Q: What surface does the binder cover on this target, a Mov34/MPN/PAD-1 family protein from Vibrionaceae?

The target sequence is: MTKLLDSIPPLLIFDEVVLKWKENQQLKKDDKEACGVLIGGYDTNKSLYIISDITTPFSEDIRSRTSFRMLDKGHQKAVDSAFENSGGKKIYLGTWHTHPEAHPEPSSVDIDDWKKCMKRNEGRKLFFVIVGKESFRIFVYSEVESGFNLLMTRSIK

The starting minibinder is: MKLKMYGNFAIIKPKDDKQFEAVFKEVQKRAKKHGSKGFVLFQLLKDGSLFIDLSPELAEYFKKQ

Predicted complex (target, then binder):
């Protein structure tokens, strides 16, 4: 049994990322679900992952209070630009979306979507973030548990 | 370096890039000494402060240091 699968490197998140999450929270009854992708990479000198940017909803995305479909090409364009402008160091690192509850849990739909993201990105460590009204919560897949584990709940208030 | 814990987090404002790097190294060194089972989240704040959030078991270990 290998212990390497239980050891997740630290994560550094830029304040701008958290500010964008705050700007998109479902704090009011009629707020639509927001979603986007996480952009960053592994910094070998610091031995940690960095989330340095995210995308936010674009006009072609389909959104309701309880659902989203990331249909706008802006999300992929942002990832492609970050990759090119960084010399290949910035990549897609997963997704984020909002929930209207304080401390959100992933739905079965969320879990299925995350599995699809992983299949499209084999060999890459992905992070999945749900932003609630009082916290954001970070999840990663665990091979040992055959499921997504909560890594951290952090107050966003 | 000494990190004052507030529950499961610490916050420090590094004076320069050297101190910034030292904080990353020290926190990771302590986490590894504990056995690397916990998770560390850093958030770089706009004012240059570093917010250091620790999973519960790791935070308890840091409090006893």
């Amino acid at each position: 049994m290998t212990k390497l699968l239980d050891s997740i490197p630290p994560l550094l998140i830029f304040d701008e990322v958290v500010l964008k999450w705050k700007e998109n929270q479902q704090l009011k009854k009629d707020d639509k679900e927001a979603c986007g992708v996480l952009i960053g990479g592994y910094d070998t000198n610091k031995s940690l992952y960095i989330i340095s940017d995210i995308t936010t909803p674009f006009s072609e995305d389909i959104r309701s209070r309880t659902s989203f479909r990331m249909l706008d090409k802006g999300h992929q364009k942002a990832v492609d630009s970050a990759f090119e402008n960084s010399g290949g160091k910035k990549i897609y690192l997963g997704t984020w979306h909002t929930h209207p509850e304080a401390h959100p849990e992933p739905s079965s739909v969320d879990i299925d979507d995350w599995k699809k993201c992983m299949k499209r990105n084999e060999g890459r460590k992905l992070f999945f973030v749900i932003v609630g009204k009082e916290s954001f919560r970070i999840f990663v897949y665990s091979e040992v548990e055959s499921g997504f584990n909560l890594l951290m709940t952090r107050s966003i208030k | 370096m000494k990190l004052k814990m507030y529950g499961n987090f610490a916050i420090i404002k590094p004076k320069d890039d050297k101190q910034f790097e030292a904080v990353f190294k020290e926190v990771q060194k302590r986490a590894k000494k504990h056995g690397s089972k916990g998770f560390v989240l850093f958030q770089l704040l706009k004012d240059g402060s570093l917010f250091i959030d620790l999973s519960p078991e790791l935070a308890e270990y840091f409090k006893k240091q």

A: It covers an exposed strand, target Leu11 to Phe14, and the largely hydrophobic surface beside it, bordered by Asp15 and Arg154. The binder's second strand pairs with that strand through backbone hydrogen bonds. All structures and binding effects here are computed predictions rather than laboratory measurements.

Q: The first round changes binder leucine 50 to phenylalanine, in the third strand. What happens?

A: It is predicted to be neutral, so the starting design remains the baseline, the best so far. Leu50 only grazes target Leu12, and the larger ring finds no lasting contact, although binder Phe24 now reaches Leu12.

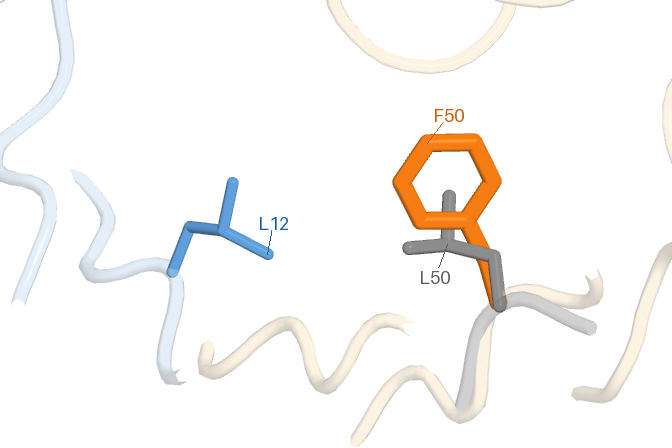
Leucine 50 to phenylalanine near target Leu12, with the old side chain gray, the new one orange and target residues blue. Each close-up shows one of several predicted models, with close polar atoms joined by dashes; a bond that most other predictions lack is treated as absent in the text.

Q: What about phenylalanine 39 to tyrosine, in the loop before the second strand?

A: The calculation has no real preference, and Phe39 stays. Tyrosine keeps the ring's packing against target Ile8, Pro10, Leu11, Leu151 and Met152, touches Pro9, and hydrogen-bonds to the Pro9 and Leu11 backbone. Those bonds may merely repay the cost of taking a hydroxyl out of water. Binder Asp53 also loses contact with target Met152.

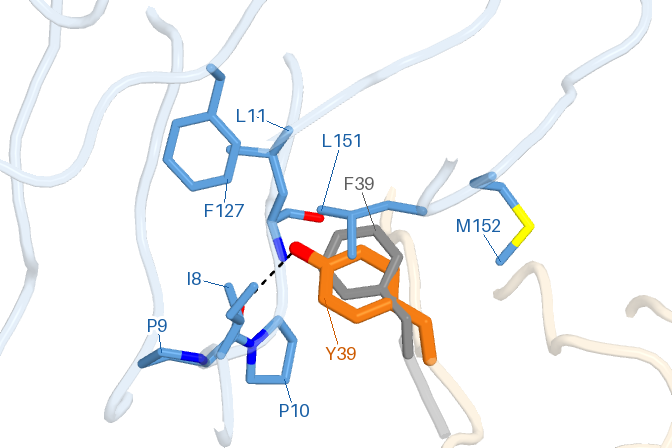
Phenylalanine 39 to tyrosine among target Ile8, Pro9, Pro10, Leu11, Leu151 and Met152.

Q: And phenylalanine 39 to methionine, with leucine 45 to valine in the second strand?

A: The pair is strongly disfavored by the calculation, which yields no reliable bound structure. Leu45 hardly meets target Asp15, so losing the well-packed ring is the likelier cause, though neither change is isolated.

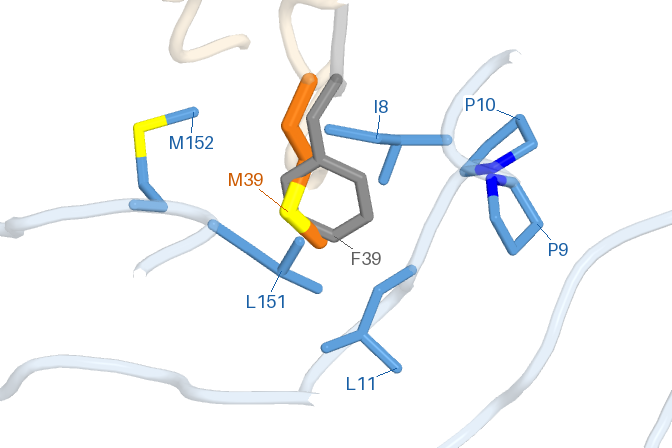
Phenylalanine 39 to methionine near target Ile8, Pro10, Leu11, Leu151 and Met152.

Q: How does phenylalanine 39 to isoleucine fare with phenylalanine 42 to leucine?

A: This is predicted to be highly deleterious, and the binder's placement is uncertain. Phe42, in the pairing strand, rests on target Pro10, Leu12 and Leu48. Replacing both rings may remove too much packing at once.

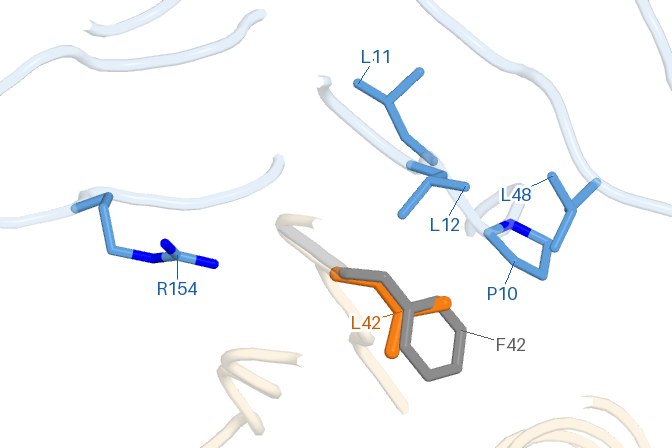
Phenylalanine 42 to leucine near target Pro10, Leu12 and Leu48.

Q: Further along that strand, what of glutamine 43 to phenylalanine and leucine 44 to arginine?

A: The calculation strongly disfavors them and cannot place the binder confidently. Gln43 hydrogen-bonds to target Asp15 and Arg154, which a phenyl ring cannot do. Leu44 bonds to target Ile13 and Asp15 through its backbone, so arginine's part is less clear.

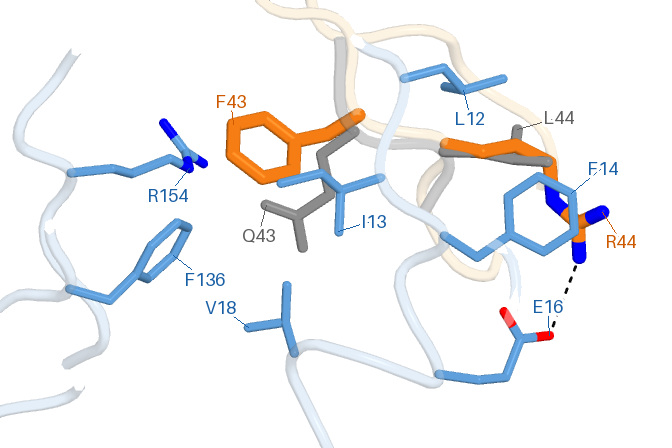
Glutamine 43 to phenylalanine and leucine 44 to arginine near target Leu12, Ile13, Phe14 and Arg154.

Q: What follows from phenylalanine 42 to methionine, with leucine 54 to methionine in the third strand?

A: A deleterious effect is predicted. Met42 keeps the strand pairing and target Leu12 but loses Pro10 and Leu48. Binder Phe39 also leaves Pro10, while Gln28 gains a hydrogen bond to the target Ser47 backbone. Either residue at 54 just brushes target Met152, and the blame cannot be assigned.

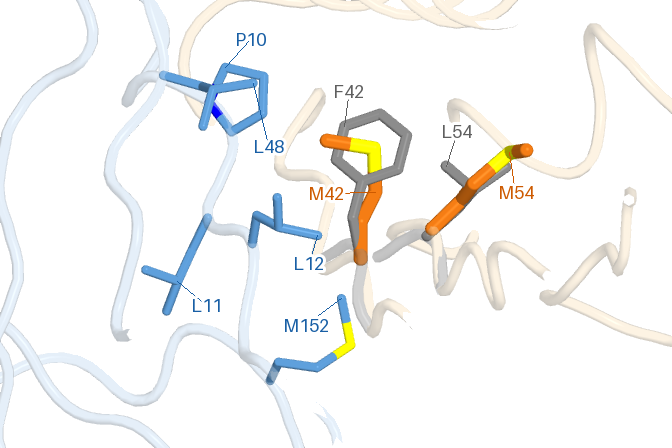
Phenylalanine 42 to methionine and leucine 54 to methionine near target Pro10, Leu12, Leu48 and Met152.

Q: And glutamine 43 to glutamate, with lysine 46 to histidine in the following loop?

A: They are disfavored by the calculation. Glu43 forms a salt bridge with target Arg154 but puts negative charge beside Asp15, and His46 loses the backbone hydrogen bond to Asp15. Uncharged glutamine probably suits a site between opposite charges because it can bond to both.

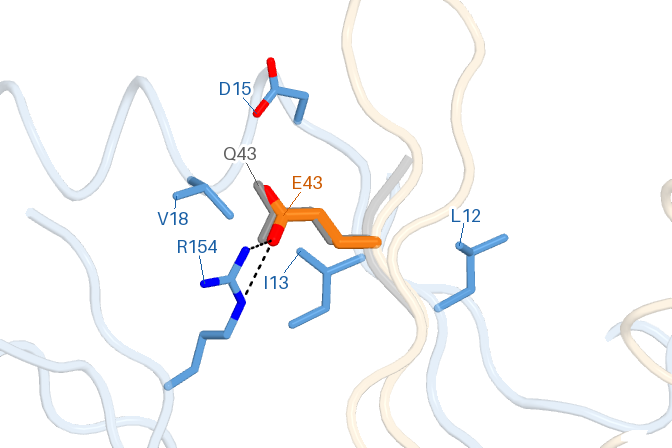
Glutamine 43 to glutamate near target Asp15, Val18 and Arg154.

Q: What does phenylalanine 39 to serine do alone?

A: It is predicted to be deleterious. Serine touches target Leu151 and hydrogen-bonds to its backbone but gives up Ile8, Pro10, Leu11 and Met152. A small polar group apparently cannot replace that hydrophobic coverage.

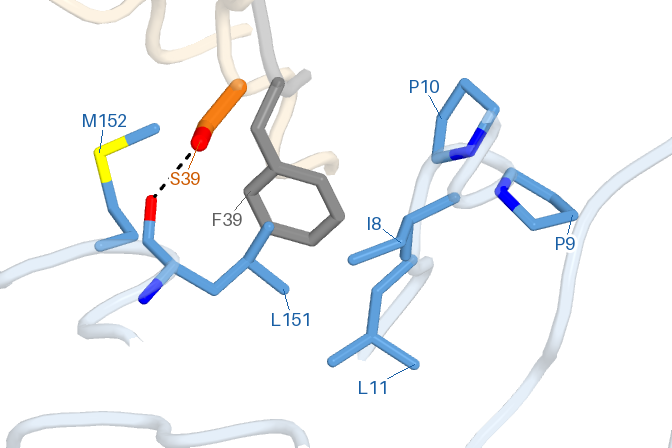
Phenylalanine 39 to serine near target Ile8, Pro10, Leu11, Leu151 and Met152.

Q: And leucine 41 to alanine, in the pairing strand?

A: The calculation strongly disfavors it, leaving no dependable model of the complex. Leu41 nestles among target Leu11, Ile13, Phe136, Ile138, Met152 and Arg154. Alanine's methyl group would leave most of that pocket empty, suggesting that Leu41 is an anchor.

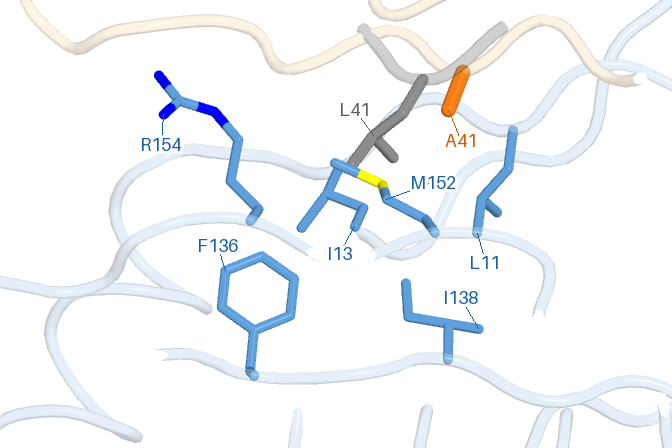
Leucine 41 to alanine among target Leu11, Ile13, Phe136, Ile138, Met152 and Arg154.

Q: What about tyrosine 6 to lysine, in a loop, with phenylalanine 24 to lysine in the first helix?

A: Together they are predicted to be deleterious, with the binding arrangement in doubt. Tyr6 has no stable contact, whereas Phe24 lies against target Lys46 and Leu48. Lysine there would plausibly sacrifice packing and bring like charges together.

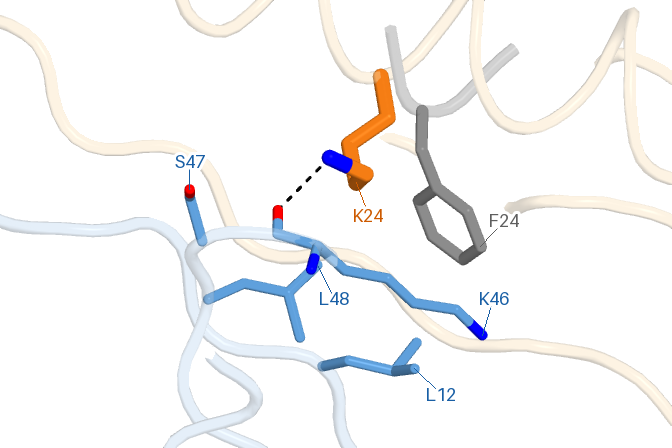
Phenylalanine 24 to lysine near target Leu12, Lys46 and Leu48.

Q: How about serine 36 to lysine, in a loop, with leucine 45 to phenylalanine?

A: The pair is favored by the calculation and becomes the baseline. Ser36 skims target Asp6 and Ser7, while Lys36 holds no contact. Phe45 rests against target Asp15, which leucine scarcely reaches. The broader side chain may help, but the changes share the credit.

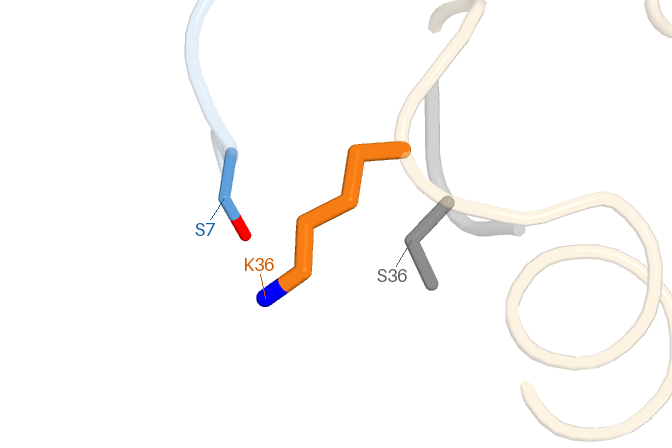
Serine 36 to lysine near target Ser7.

Q: From there, what of leucine 41 to isoleucine, with proline 56 to leucine in the second helix?

A: The predicted effect is strongly deleterious. Ile41 retains only target Ile13 and Met152 from the pocket, and new contacts from binder Phe20 and Glu21 to target Lys46, including a Glu21 salt bridge, do not compensate. Isoleucine branches nearer the backbone and may fit poorly, though Leu56, away from the target, could affect the fold.

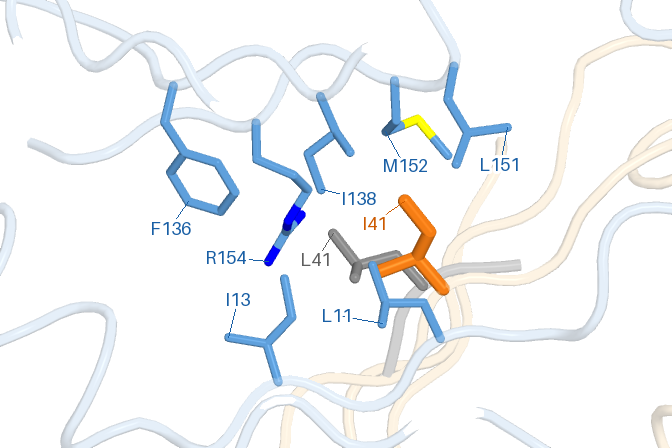
Leucine 41 to isoleucine among target Leu11, Ile13, Phe136, Ile138 and Met152.

Q: And phenylalanine 24 to tyrosine?

A: The calculation disfavors it. Both rings sit against target Lys46 and Leu48, so the contacts do not explain the difference.

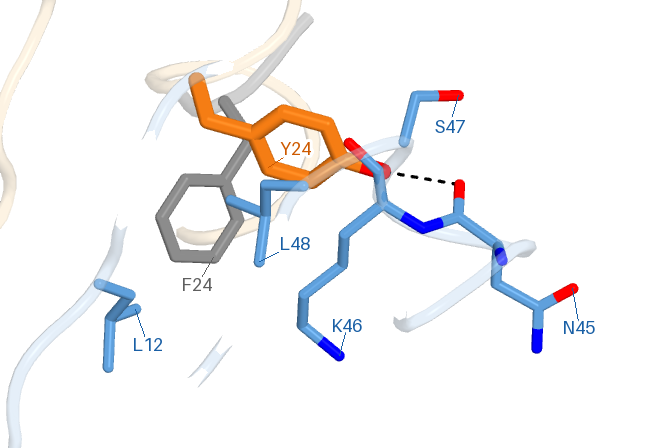
Phenylalanine 24 to tyrosine near target Lys46 and Leu48.

Q: What happens with phenylalanine 20 to leucine, in the first helix, and phenylalanine 42 to isoleucine?

A: This is predicted to be highly beneficial, and both enter the baseline. Neither residue at 20 holds onto the target. Ile42 keeps the pairing and target Leu12 but drops Pro10 and Leu48, and binder Phe39 leaves Pro10. Meanwhile, binder Phe24 gains target Leu12, the Leu41 backbone bonds to Arg154, and Gln43 packs against Asp15.

Met42 makes the same direct contacts in a disfavored pair, so those cannot explain the gain. Isoleucine's preference for strands, or repacking around Leu20, may seat the binder better.

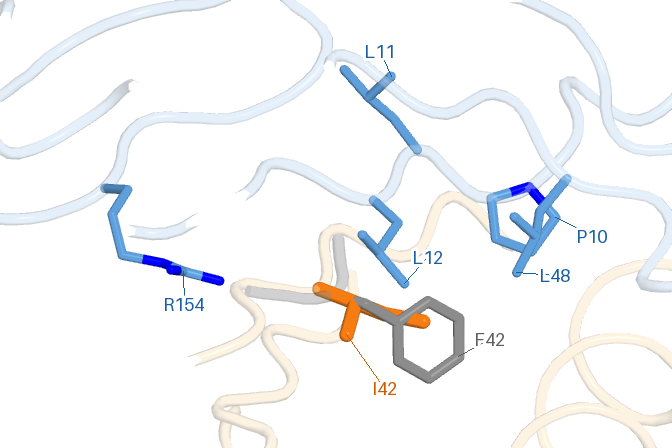
Phenylalanine 42 to isoleucine near target Pro10, Leu11, Leu12 and Leu48.

Q: And leucine 44 to lysine?

A: It is predicted to be neutral and is not kept. Leu44 now lies against target Leu12 and Phe14. Lysine keeps Leu12 and the strand pairing but loses Phe14, and binder Leu41 loses its bond to target Arg154. The backbone seems to do most of this position's work.

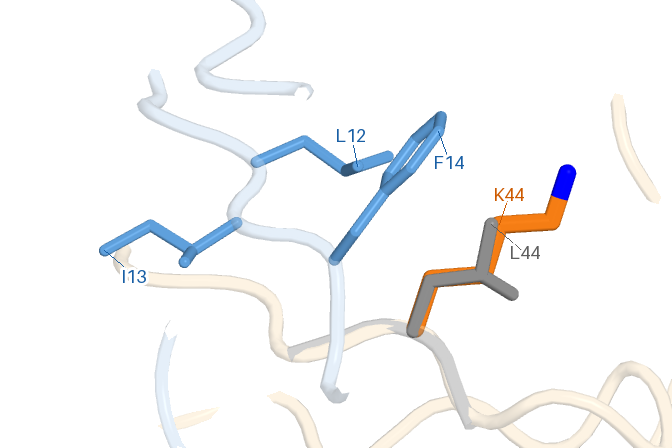
Leucine 44 to lysine near target Leu12, Ile13 and Phe14.

Q: What of phenylalanine 39 to tyrosine, with aspartate 53 to glutamine in the third strand?

A: The combination is disfavored by the calculation. Gln53 trades packing on target Met152 and Arg154, and a salt bridge to the latter, for a hydrogen bond to the Thr153 backbone. Tyr39 loses target Ile8 and Leu11, and binder Leu41 loses Phe136, Ile138 and its Arg154 bond. Tyrosine alone is neutral on the earlier baseline, which points tentatively to the missing charge.

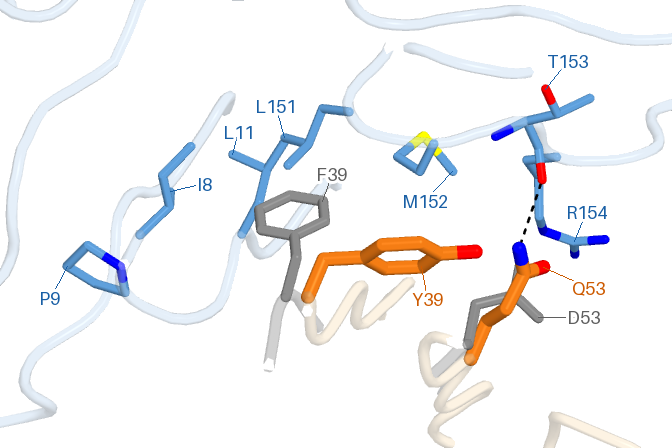
Phenylalanine 39 to tyrosine and aspartate 53 to glutamine near target Leu11, Met152, Thr153 and Arg154.

Q: And alanine 31 to valine, in the first helix?

A: The calculation favors it, and it joins the baseline. Ala31 grazes target Ser7 and valine has no persistent contact, but binder Lys37 gains a salt bridge with target Glu145. The effect is probably indirect, perhaps through packing within the binder.

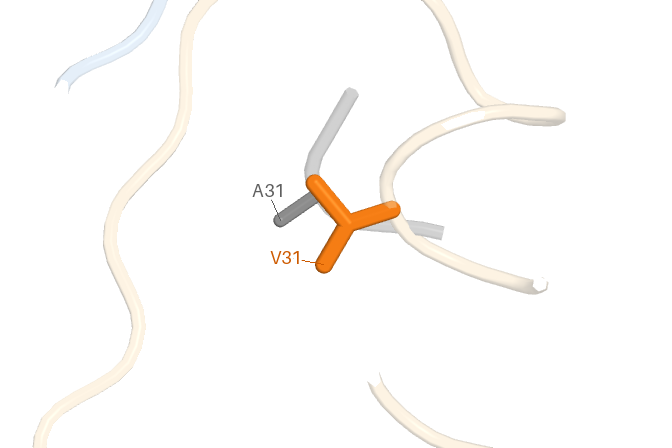
Alanine 31 to valine, with no target residue close enough to draw.

Q: What about glutamine 28 to glutamate, in that helix, with lysine 37 to alanine in the loop?

A: The predicted result is neutral, so the baseline stands. Gln28 touches target Pro10 and Ser47 and bonds to the Lys46 and Ser47 backbone, while Glu28 has only a hydrogen bond to Ser47. Ala37 loses the Glu145 salt bridge, which therefore seems dispensable.

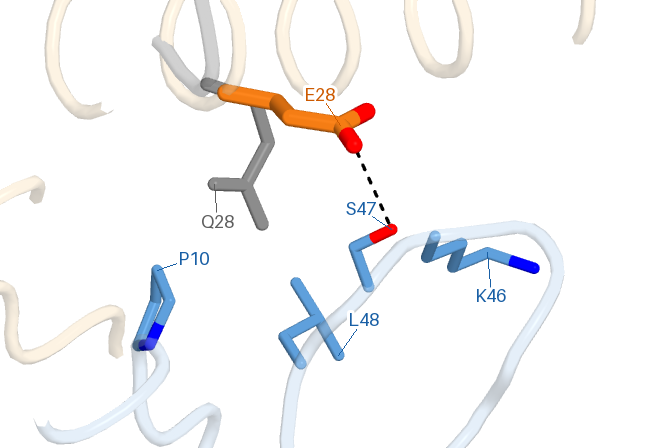
Glutamine 28 to glutamate near target Pro10, Lys46 and Ser47.

Q: And glutamine 28 to tyrosine, with phenylalanine 39 to tryptophan?

A: These are strongly disfavored by the calculation. Tyr28 keeps only packing on target Ser47. Trp39 bonds to the target Leu151 backbone but loses Ile8 and Leu11. Binder Phe24, Lys37 and Leu41 also shed contacts, suggesting that the extra bulk shifts the interface.

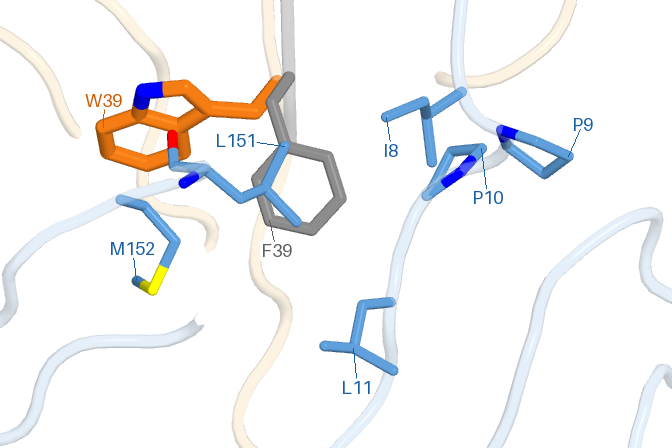
Phenylalanine 39 to tryptophan near target Ile8, Leu11, Leu151 and Met152.

Q: Which design is best overall?

A: The one carrying Leu20, Val31, Lys36, Ile42 and Phe45. It is strongly favored by the calculation over the start, and its interface is modelled with confidence.

Its sequence is: MKLKMYGNFAIIKPKDDKQLEAVFKEVQKRVKKHGKKGFVLIQLFKDGSLFIDLSPELAEYFKKQ

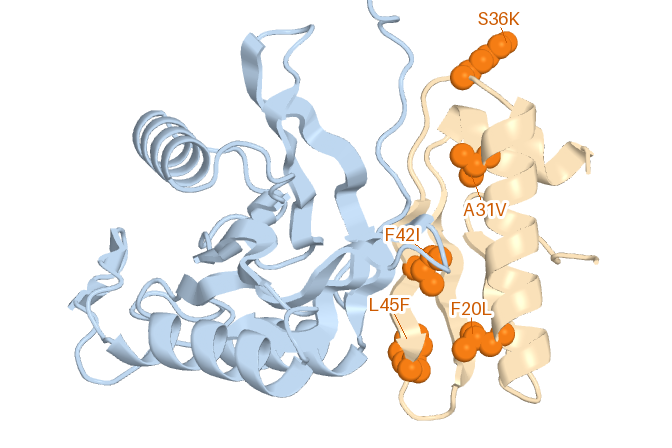
The whole final complex, with the target pale blue, the binder pale orange and the changed side chains as orange spheres.

Q: So what does this target want from a binder?

A: The predictions favor a strand whose backbone, at binder positions 40, 42 and 44, pairs with target Leu11, Ile13 and Asp15. They favor leucine at 41 for the hydrophobic pocket, a phenylalanine-sized ring at 39, and phenylalanine at 24 against target Leu12, Lys46 and Leu48. At the polar edge, they favor uncharged Gln43 between target Asp15 and Arg154, with acidic Asp53 facing Arg154. Ile42 with Leu20 and Phe45 with Lys36 are favored as pairs, and Val31 alone.

They argue against shrinking 39 or 41 and against adding a hydroxyl at 24. Less certainly, since these come in pairs, they disfavor isoleucine at 41, lysine at 24, negative charge at 43, and bulkier rings at 28 and 39 together.